Design review of a nanobody against a lactose-specific PTS IIa component

The starting design was a 118-residue nanobody (VHH) that lay against a helical face of the lactose-specific IIa component of the PTS system from Erysipelotrichales, using all three CDR loops and part of its framework. Every structure and outcome here was computed, and none was confirmed by experiment.

Target sequence: MEELEISLMQIISYSGEARSLCFEALQSYRDGDKEAGRKQYKDAEENLYTAKRAHSRILKQSANGEFDQISLLMVHAEDQMMASEIIYQMTRELFHCMSETKG

Starting design: QVQLQESGGGLVQPGGSLRLSCIASGRTDSIDLTGWFRQVPGKERTFVSGIFSSNGRTYYVNSVKGRFTISRDRAKNTVYLQMNSLKPEDTAVYYCAAQDAAEDRSYWGQGTQVTVSS

Modelled complex:
């Protein structure tokens, strides 16, 4: 129970941090500071990795039959992690678009 | 080892305010995420809000956005939860929890009761 609650906090918080860093990275690129943008994007990757680690612990607990039911908080954590993964991948594609249009 | 102590709970009327404190002691320099949870008797303990130590960025569940504010005082090793516009549904035991991701360890306080009643 306490391990599940901590894992859910980690998923939600680190996913949110990764998402925020992706937007900051895009802002840095738009402002011409590509080095800051690349650093922020790498930091986003590290935060997303931390969220995925916490998620793996939940998947292991589920596979071992340690849950009776799925809670709304679990569903929210899944939604947040998936949204952040998608935004992370789209950020990479947007970087390519910005680099190609630089001229 | 990290020890967490909550305080600031109490009885308050609907629409009122309370500020909870979570004081951390011990080896706190590697704590990277601190959060508040709450538990209504007979129900699961649920996440309320979190704050990162490094940049102060905060996260909230939807039911408390705009009413609750998590903050920190780094000099006092204290994380606060300012609760405004309190509703009877906010009645719960509130727990502080901290995570050290580098050591993969978590710590919990003992809880503080918040009761919102007319």
């Amino acid at each position: 129970m306490e391990e599940l609650e901590i894992s859910l906090m980690q998923i939600i918080s680190y996913s949110g941090e990764a998402r925020s860093l992706c937007f900051e990275a895009l802002q840095s690129y738009r402002d011409g500071d590509k080095e800051a943008g690349r650093k922020q994007y790498k930091d986003a990757e590290e935060n997303l990795y931390t969220a995925k680690r916490a998620h793996s612990r939940i998947l292991k607990q589920s596979a071992n039959g340690e849950f009776d039911q799925i809670s709304l908080l679990m569903v929210h954590a899944e939604d947040q992690m998936m949204a952040s993964e998608i935004i992370y991948q789209m950020t990479r594609e947007l970087f390519h678009c910005m680099s190609e249009t630089k001229g | 080892q990290v020890q967490l102590q909550e305080s600031g709970g109490g009885l308050v009327q609907p629409g009122g305010s309370l500020r909870l404190s979570c004081i951390a002691s011990g080896r706190t320099d590697s704590i990277d995420l601190t959060g508040w949870f709450r538990q209504v008797p007979g129900k699961e303990r649920t996440f309320v809000s979190g704050i990162f130590s490094s940049n102060g960025r905060t996260y909230y569940v939807n039911s408390v956005k705009g009413r609750f504010t998590i903050s920190r005082d780094r000099a006092k090793n204290t994380v606060y939860l300012q609760m405004n516009s309190l509703k009877p549904e906010d009645t719960a035991v509130y727990y502080c929890a901290a995570q050290d991701a580098a050591e993969d360890r978590s710590y919990w306080g003992q809880g503080t009761q918040v009761t919102v009643s007319s």

Numbering runs sequentially along each chain and follows no antibody scheme. The binder's framework residues Phe37, Phe47 and Trp108 together covered target Glu2, Glu5, Ile6, Met9, Ile12 and Leu73, while binder Arg45 formed salt bridges with both glutamates. In CDR1, Asp32 hydrogen-bonded to target Tyr14, and Leu33 rested on target Met9, Gln10 and Ser13. CDR2 placed Phe52, Asn55, Arg57 and Tyr59 along the target from Ser13 to Glu24. In CDR3, Gln99 and Ser106 met target Gln10 and Ile6, respectively.

The first variant, p.Ala97Lys, replaced a CDR3 alanine that grazed target Ile6. It ranked worse than the starting design, which remained the current lead. The model could not place this variant reliably, so its contacts were unknown. A long, charged side chain may have been hard to fit beside a hydrophobic patch.

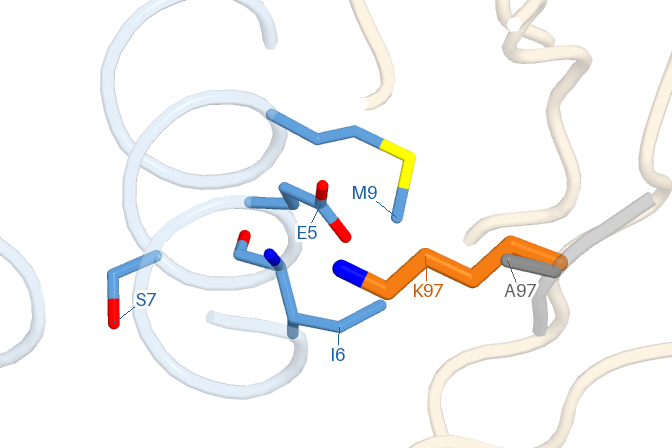
Binder p.Ala97Lys is overlaid on the earlier pose, with the old side chain gray, the new one orange, and target Glu5, Ile6, Ser7 and Met9 blue. Dashes in these pictures mark polar contacts in a single prediction; some don't hold up in repeat predictions, and the text doesn't count them.

In CDR1, p.Gly35Ala added a methyl group where glycine had lightly touched target Met9. Binding was predicted to be weaker, and the mutation was dropped. No dependable pose emerged, but glycine may have left room that the methionine needed.

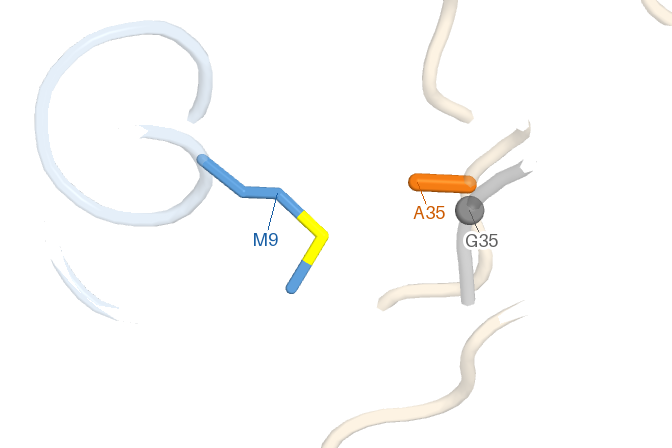
Binder p.Gly35Ala is shown with target Met9.

The mutation p.Ala101Lys changed a CDR3 residue that had no consistent contact with the target. This variant came out far ahead in the prediction and became the current lead. The lysine only brushed target Tyr14 and Thr50, while binder Arg45 lost its salt bridge to target Glu2 and binder Gln99 its packing against target Gln10. These contacts did not explain so large a gain.

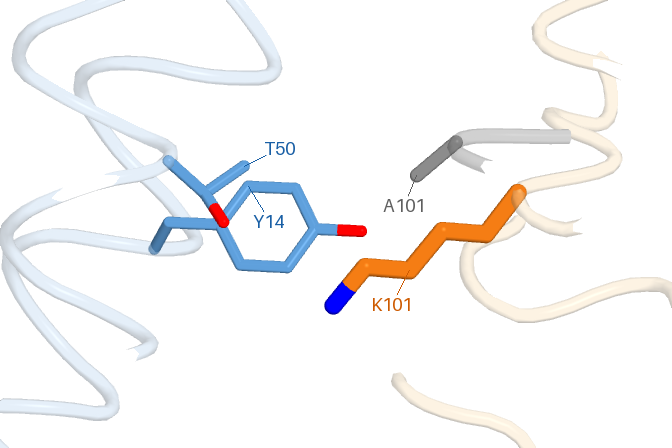
Binder p.Ala101Lys is shown with target Tyr14 and Thr50.

Next, p.Leu33Arg put a positive charge in place of the CDR1 leucine lying against target Met9 and Ser13. By the model, it was far less likely to bind, and leucine stayed. The pose was uncertain, though a partly nonpolar site would plausibly disfavor a group that needs water or polar partners.

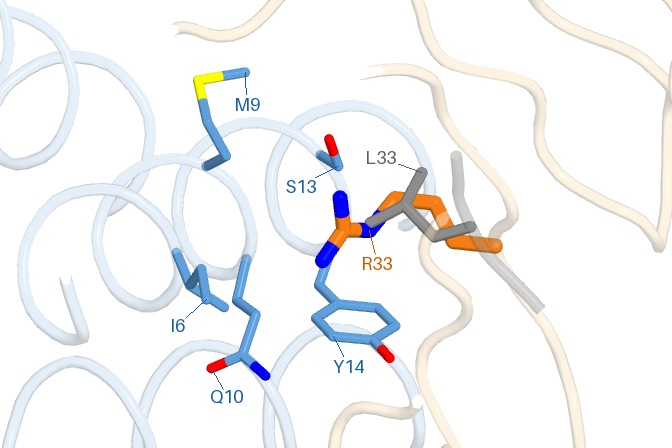
Binder p.Leu33Arg appears with target Ile6, Met9, Gln10, Ser13 and Tyr14.

With p.Leu33Asp, the same leucine over target Met9 and Ser13 gave way to a short acidic residue. The variant ranked far worse and was set aside. It too could not be placed with confidence. Since both charges fared badly, the likely problem was trading hydrophobic packing for a buried charge of either sign.

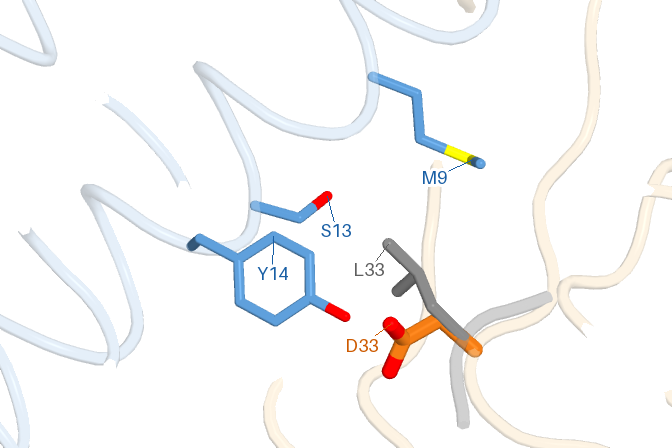
Binder p.Leu33Asp is overlaid on the earlier pose beside target Met9, Ser13 and Tyr14.

In CDR2, p.Asn55Ser shortened a side chain that hydrogen-bonded to target Glu17. The variant was predicted to bind more tightly, and Ser55 joined Lys101 in the current lead. Serine kept the hydrogen bond, although binder Tyr59 stopped packing against that glutamate. The smaller residue may have made the same bond with less crowding.

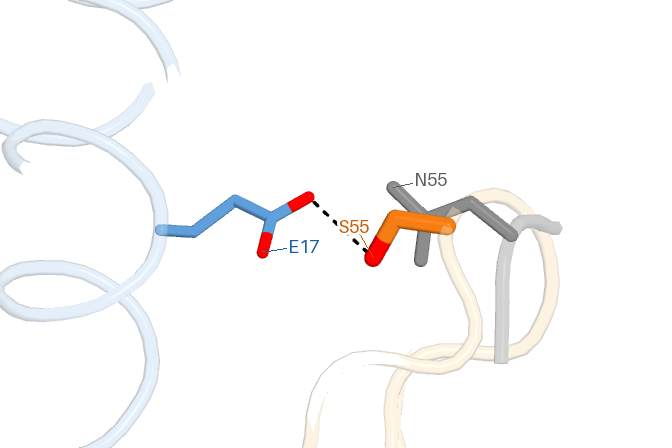
Binder p.Asn55Ser is shown with target Glu17.

The adjacent mutation, p.Ser54Lys, replaced a serine with no lasting hold on the target. It ranked better and was carried forward. The lysine found no steady partner either, leaving the gain unexplained by contacts. Long-range attraction to the acidic target surface was one possibility.

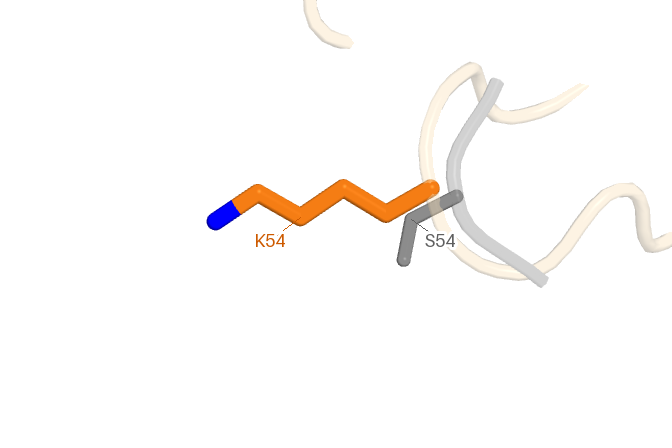
Binder p.Ser54Lys is shown with no target residue near enough to draw.

The variant p.Phe52Ala removed a CDR2 ring that lay across target Ser13, Tyr14 and Glu17. It came out far behind in the prediction, so Phe52 was retained. Alanine only skimmed target Glu17. Binder Arg45 and Trp108 lost their interactions with target Glu5, binder Tyr59 moved a hydrogen bond from the backbone of target Gly16 to that of Ser13, and binder Lys101 settled against target Thr50. The ring probably supplied broad packing that also steadied distant contacts.

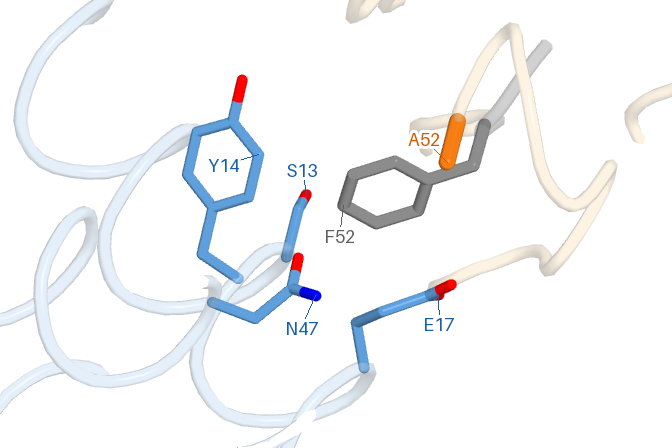
Binder p.Phe52Ala appears with target Ser13, Tyr14, Glu17 and Asn47.

Back in CDR3, p.Lys101Tyr put an aromatic ring where lysine brushed target Tyr14 and Thr50. Predicted binding was far weaker, and the current lead stood. Tyrosine made no consistent target contact, while binder Phe47 gained packing with target Leu73 and binder Phe37 lost it with target Ile6. Lysine had now outranked both alanine and tyrosine, which suggested a role for its charge, although no salt bridge showed this.

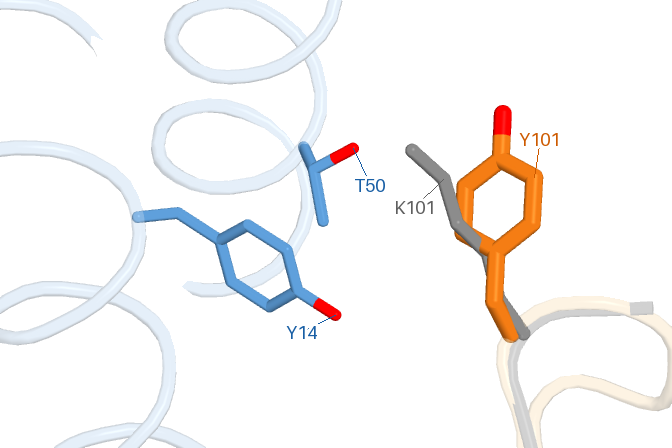
Binder p.Lys101Tyr is shown with target Tyr14 and Thr50.

The mutation p.Arg57Tyr replaced a CDR2 arginine that rested on target Glu17 and Ser20 and formed salt bridges with Glu17 and Glu24. It ranked worse and was not kept. Tyrosine lay against target Gly16, Glu17 and Ser20 and hydrogen-bonded to the Gly16 backbone. Binder Tyr59 shifted from target Ser13 and Gly16 toward Ile12 and His76, and binder Phe37 lost its packing with target Ile6. The new contacts apparently did not repay the lost charge pairing.

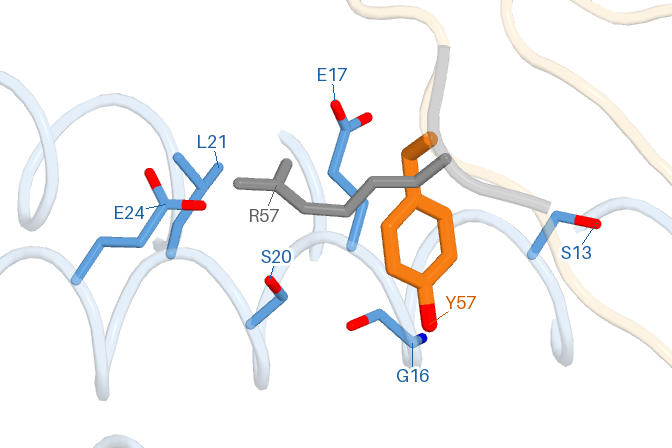
Binder p.Arg57Tyr appears with target Ser13, Gly16, Glu17, Ser20, Leu21 and Glu24.

One position along, p.Thr58Ala trimmed a threonine that did not steadily engage the target. The model made this variant more likely to bind, and it became the current lead. Alanine had no regular partner either, so contacts offered no explanation. An indirect effect on the neighboring binder residues Arg57 and Tyr59 was conceivable.

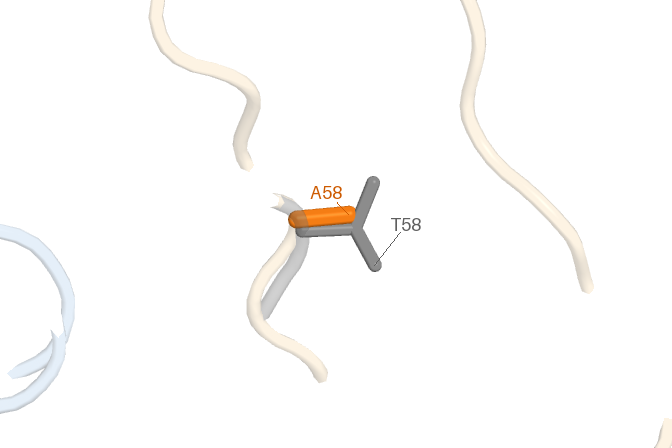
Binder p.Thr58Ala is shown with no target residue near enough to draw.

With p.Phe52Gly, the binder gave up the whole side chain covering target Ser13, Tyr14 and Glu17. The variant ranked far worse and was discarded. Glycine scarcely reached target Glu17, and binder Tyr59 lost its hydrogen bonds to target Gly16 and Glu17. As with alanine, a small residue seemed unable to cover the helix or support the nearby tyrosine.

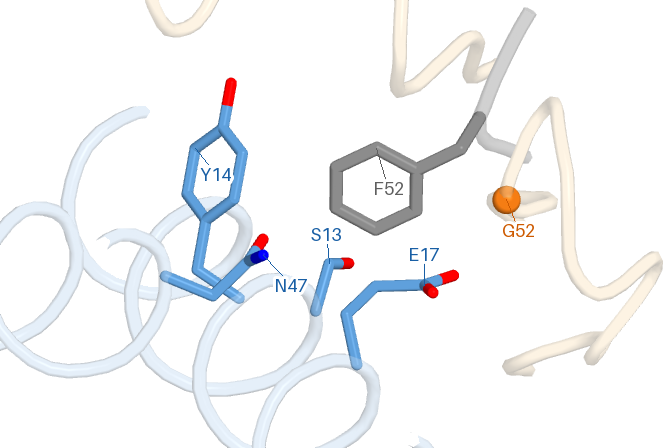
Binder p.Phe52Gly appears with target Ser13, Tyr14, Glu17 and Asn47.

The variant p.Leu33Ala shortened the CDR1 leucine, which by then contacted target Met9, Ser13 and Tyr14. It was predicted to bind far more weakly, and the current lead was unchanged. Alanine just grazed target Tyr14, and the pose shifted. Binder Phe37 left target Glu5 and Met9, and binder Arg45 lost its salt bridge. Binder Thr46 and the Phe47 backbone met target Glu5 instead, while binder Gln99 met target Tyr14. Leucine's bulk, as well as its nonpolar character, probably helped seat the binder.

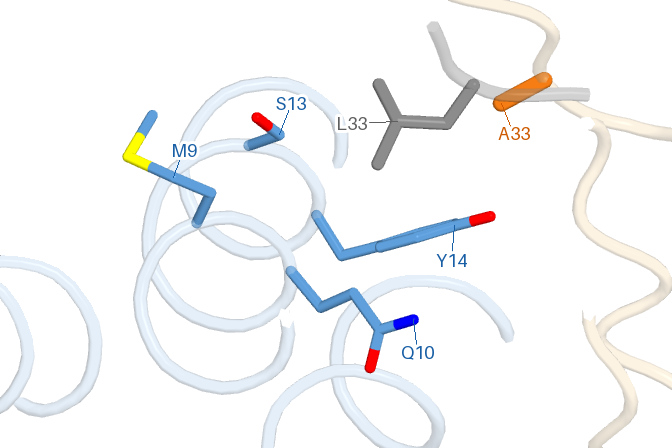
Binder p.Leu33Ala is shown with target Met9, Gln10, Ser13 and Tyr14.

At the same site over target Met9, Ser13 and Tyr14, p.Leu33Trp introduced a large aromatic side chain. It came out behind in the prediction, and leucine again stayed. Tryptophan covered target Met9 and Ser13 and hydrogen-bonded to the serine, but did not keep the Tyr14 packing. Binder Thr46 and the Phe47 backbone again replaced Arg45 at target Glu5, and binder Arg57 and Ser106 lost packing with target Glu17 and Ile6, respectively. The ring likely preserved some hydrophobic contact but was too large for the existing fit.

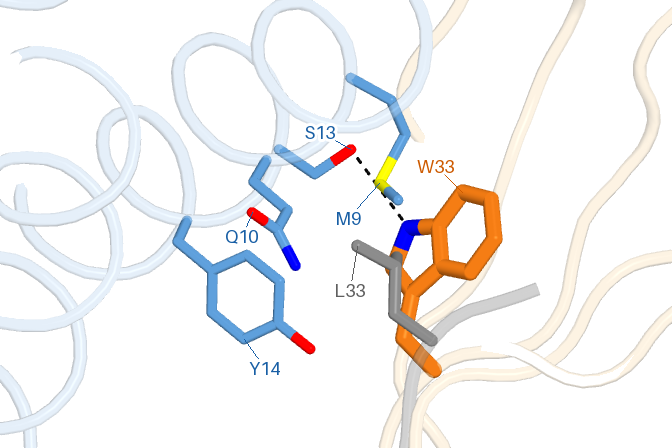
Binder p.Leu33Trp is shown with target Met9, Gln10, Ser13 and Tyr14.

In CDR2, p.Tyr59Val replaced a tyrosine that lay on target Ser13 and Gly16 and hydrogen-bonded to the Gly16 and Glu17 backbone and the Glu17 side chain. By the model it was less likely to bind, so Tyr59 remained. Valine kept only the packing against target Ser13, presumably because it lacked both the ring's reach and its hydroxyl.

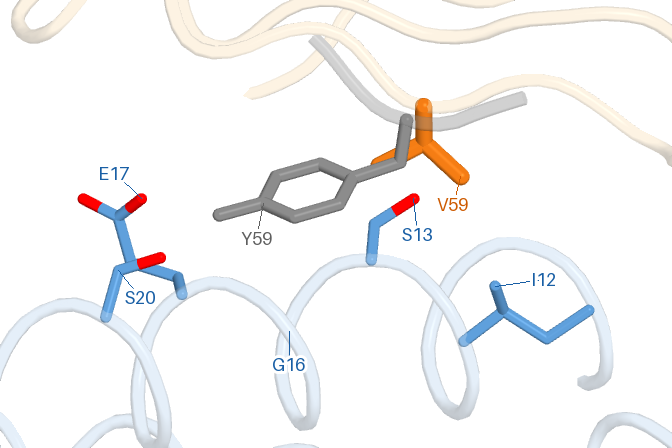
Binder p.Tyr59Val appears with target Ile12, Ser13, Gly16, Glu17 and Ser20.

The mutation p.Asp104Ser removed a CDR3 charge in marginal contact with target Arg53. It ranked about level with the current lead and was not adopted. Serine had no steady target contact, suggesting that the aspartate's glancing one had contributed little.

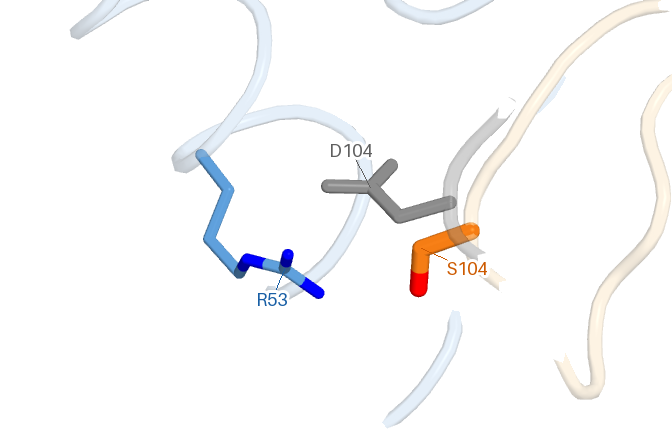
Binder p.Asp104Ser is shown with target Arg53.

The best design overall was p.Ser54Lys + p.Asn55Ser + p.Thr58Ala + p.Ala101Lys. It ranked far better than the start, and its interface was predicted with confidence.

Final design: QVQLQESGGGLVQPGGSLRLSCIASGRTDSIDLTGWFRQVPGKERTFVSGIFSKSGRAYYVNSVKGRFTISRDRAKNTVYLQMNSLKPEDTAVYYCAAQDKAEDRSYWGQGTQVTVSS

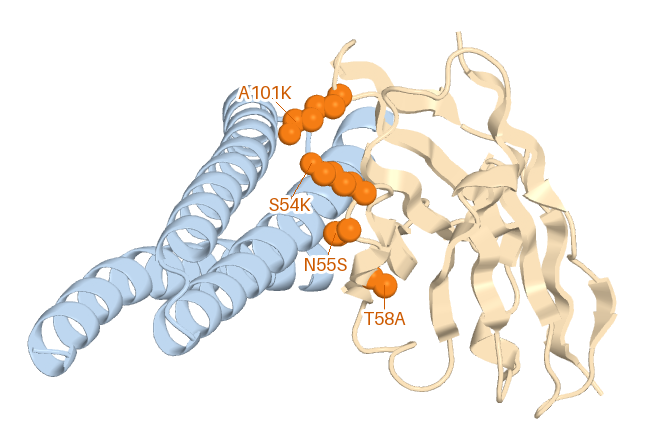
The whole final complex is shown with the target pale blue, the binder pale orange and the side chains that differ from the start as orange spheres.

The predictions favored a binder that fitted closely over the target helix from Met9 to Glu17 and met its glutamates with polar or positive groups. On the binder, that meant a medium-sized hydrophobic leucine at 33, an aromatic ring at 52, a small hydrogen-bonding serine at 55, arginine at 57 for target Glu17 and Glu24, and tyrosine at 59 for packing and hydrogen bonds. Framework Phe37, Arg45, Phe47 and Trp108 held the start of the helix, and binder Asp32 and Gln99 hydrogen-bonded to target Tyr14 and Gln10, though none of these was varied. The model also preferred lysine at binder positions 54 and 101 and alanine at 58, for reasons the contacts left open. It disfavored a charged, much smaller or much larger residue at 33, a small one at 52, tyrosine at 57 or 101, valine at 59, and the larger side chains tried at Gly35 and Ala97.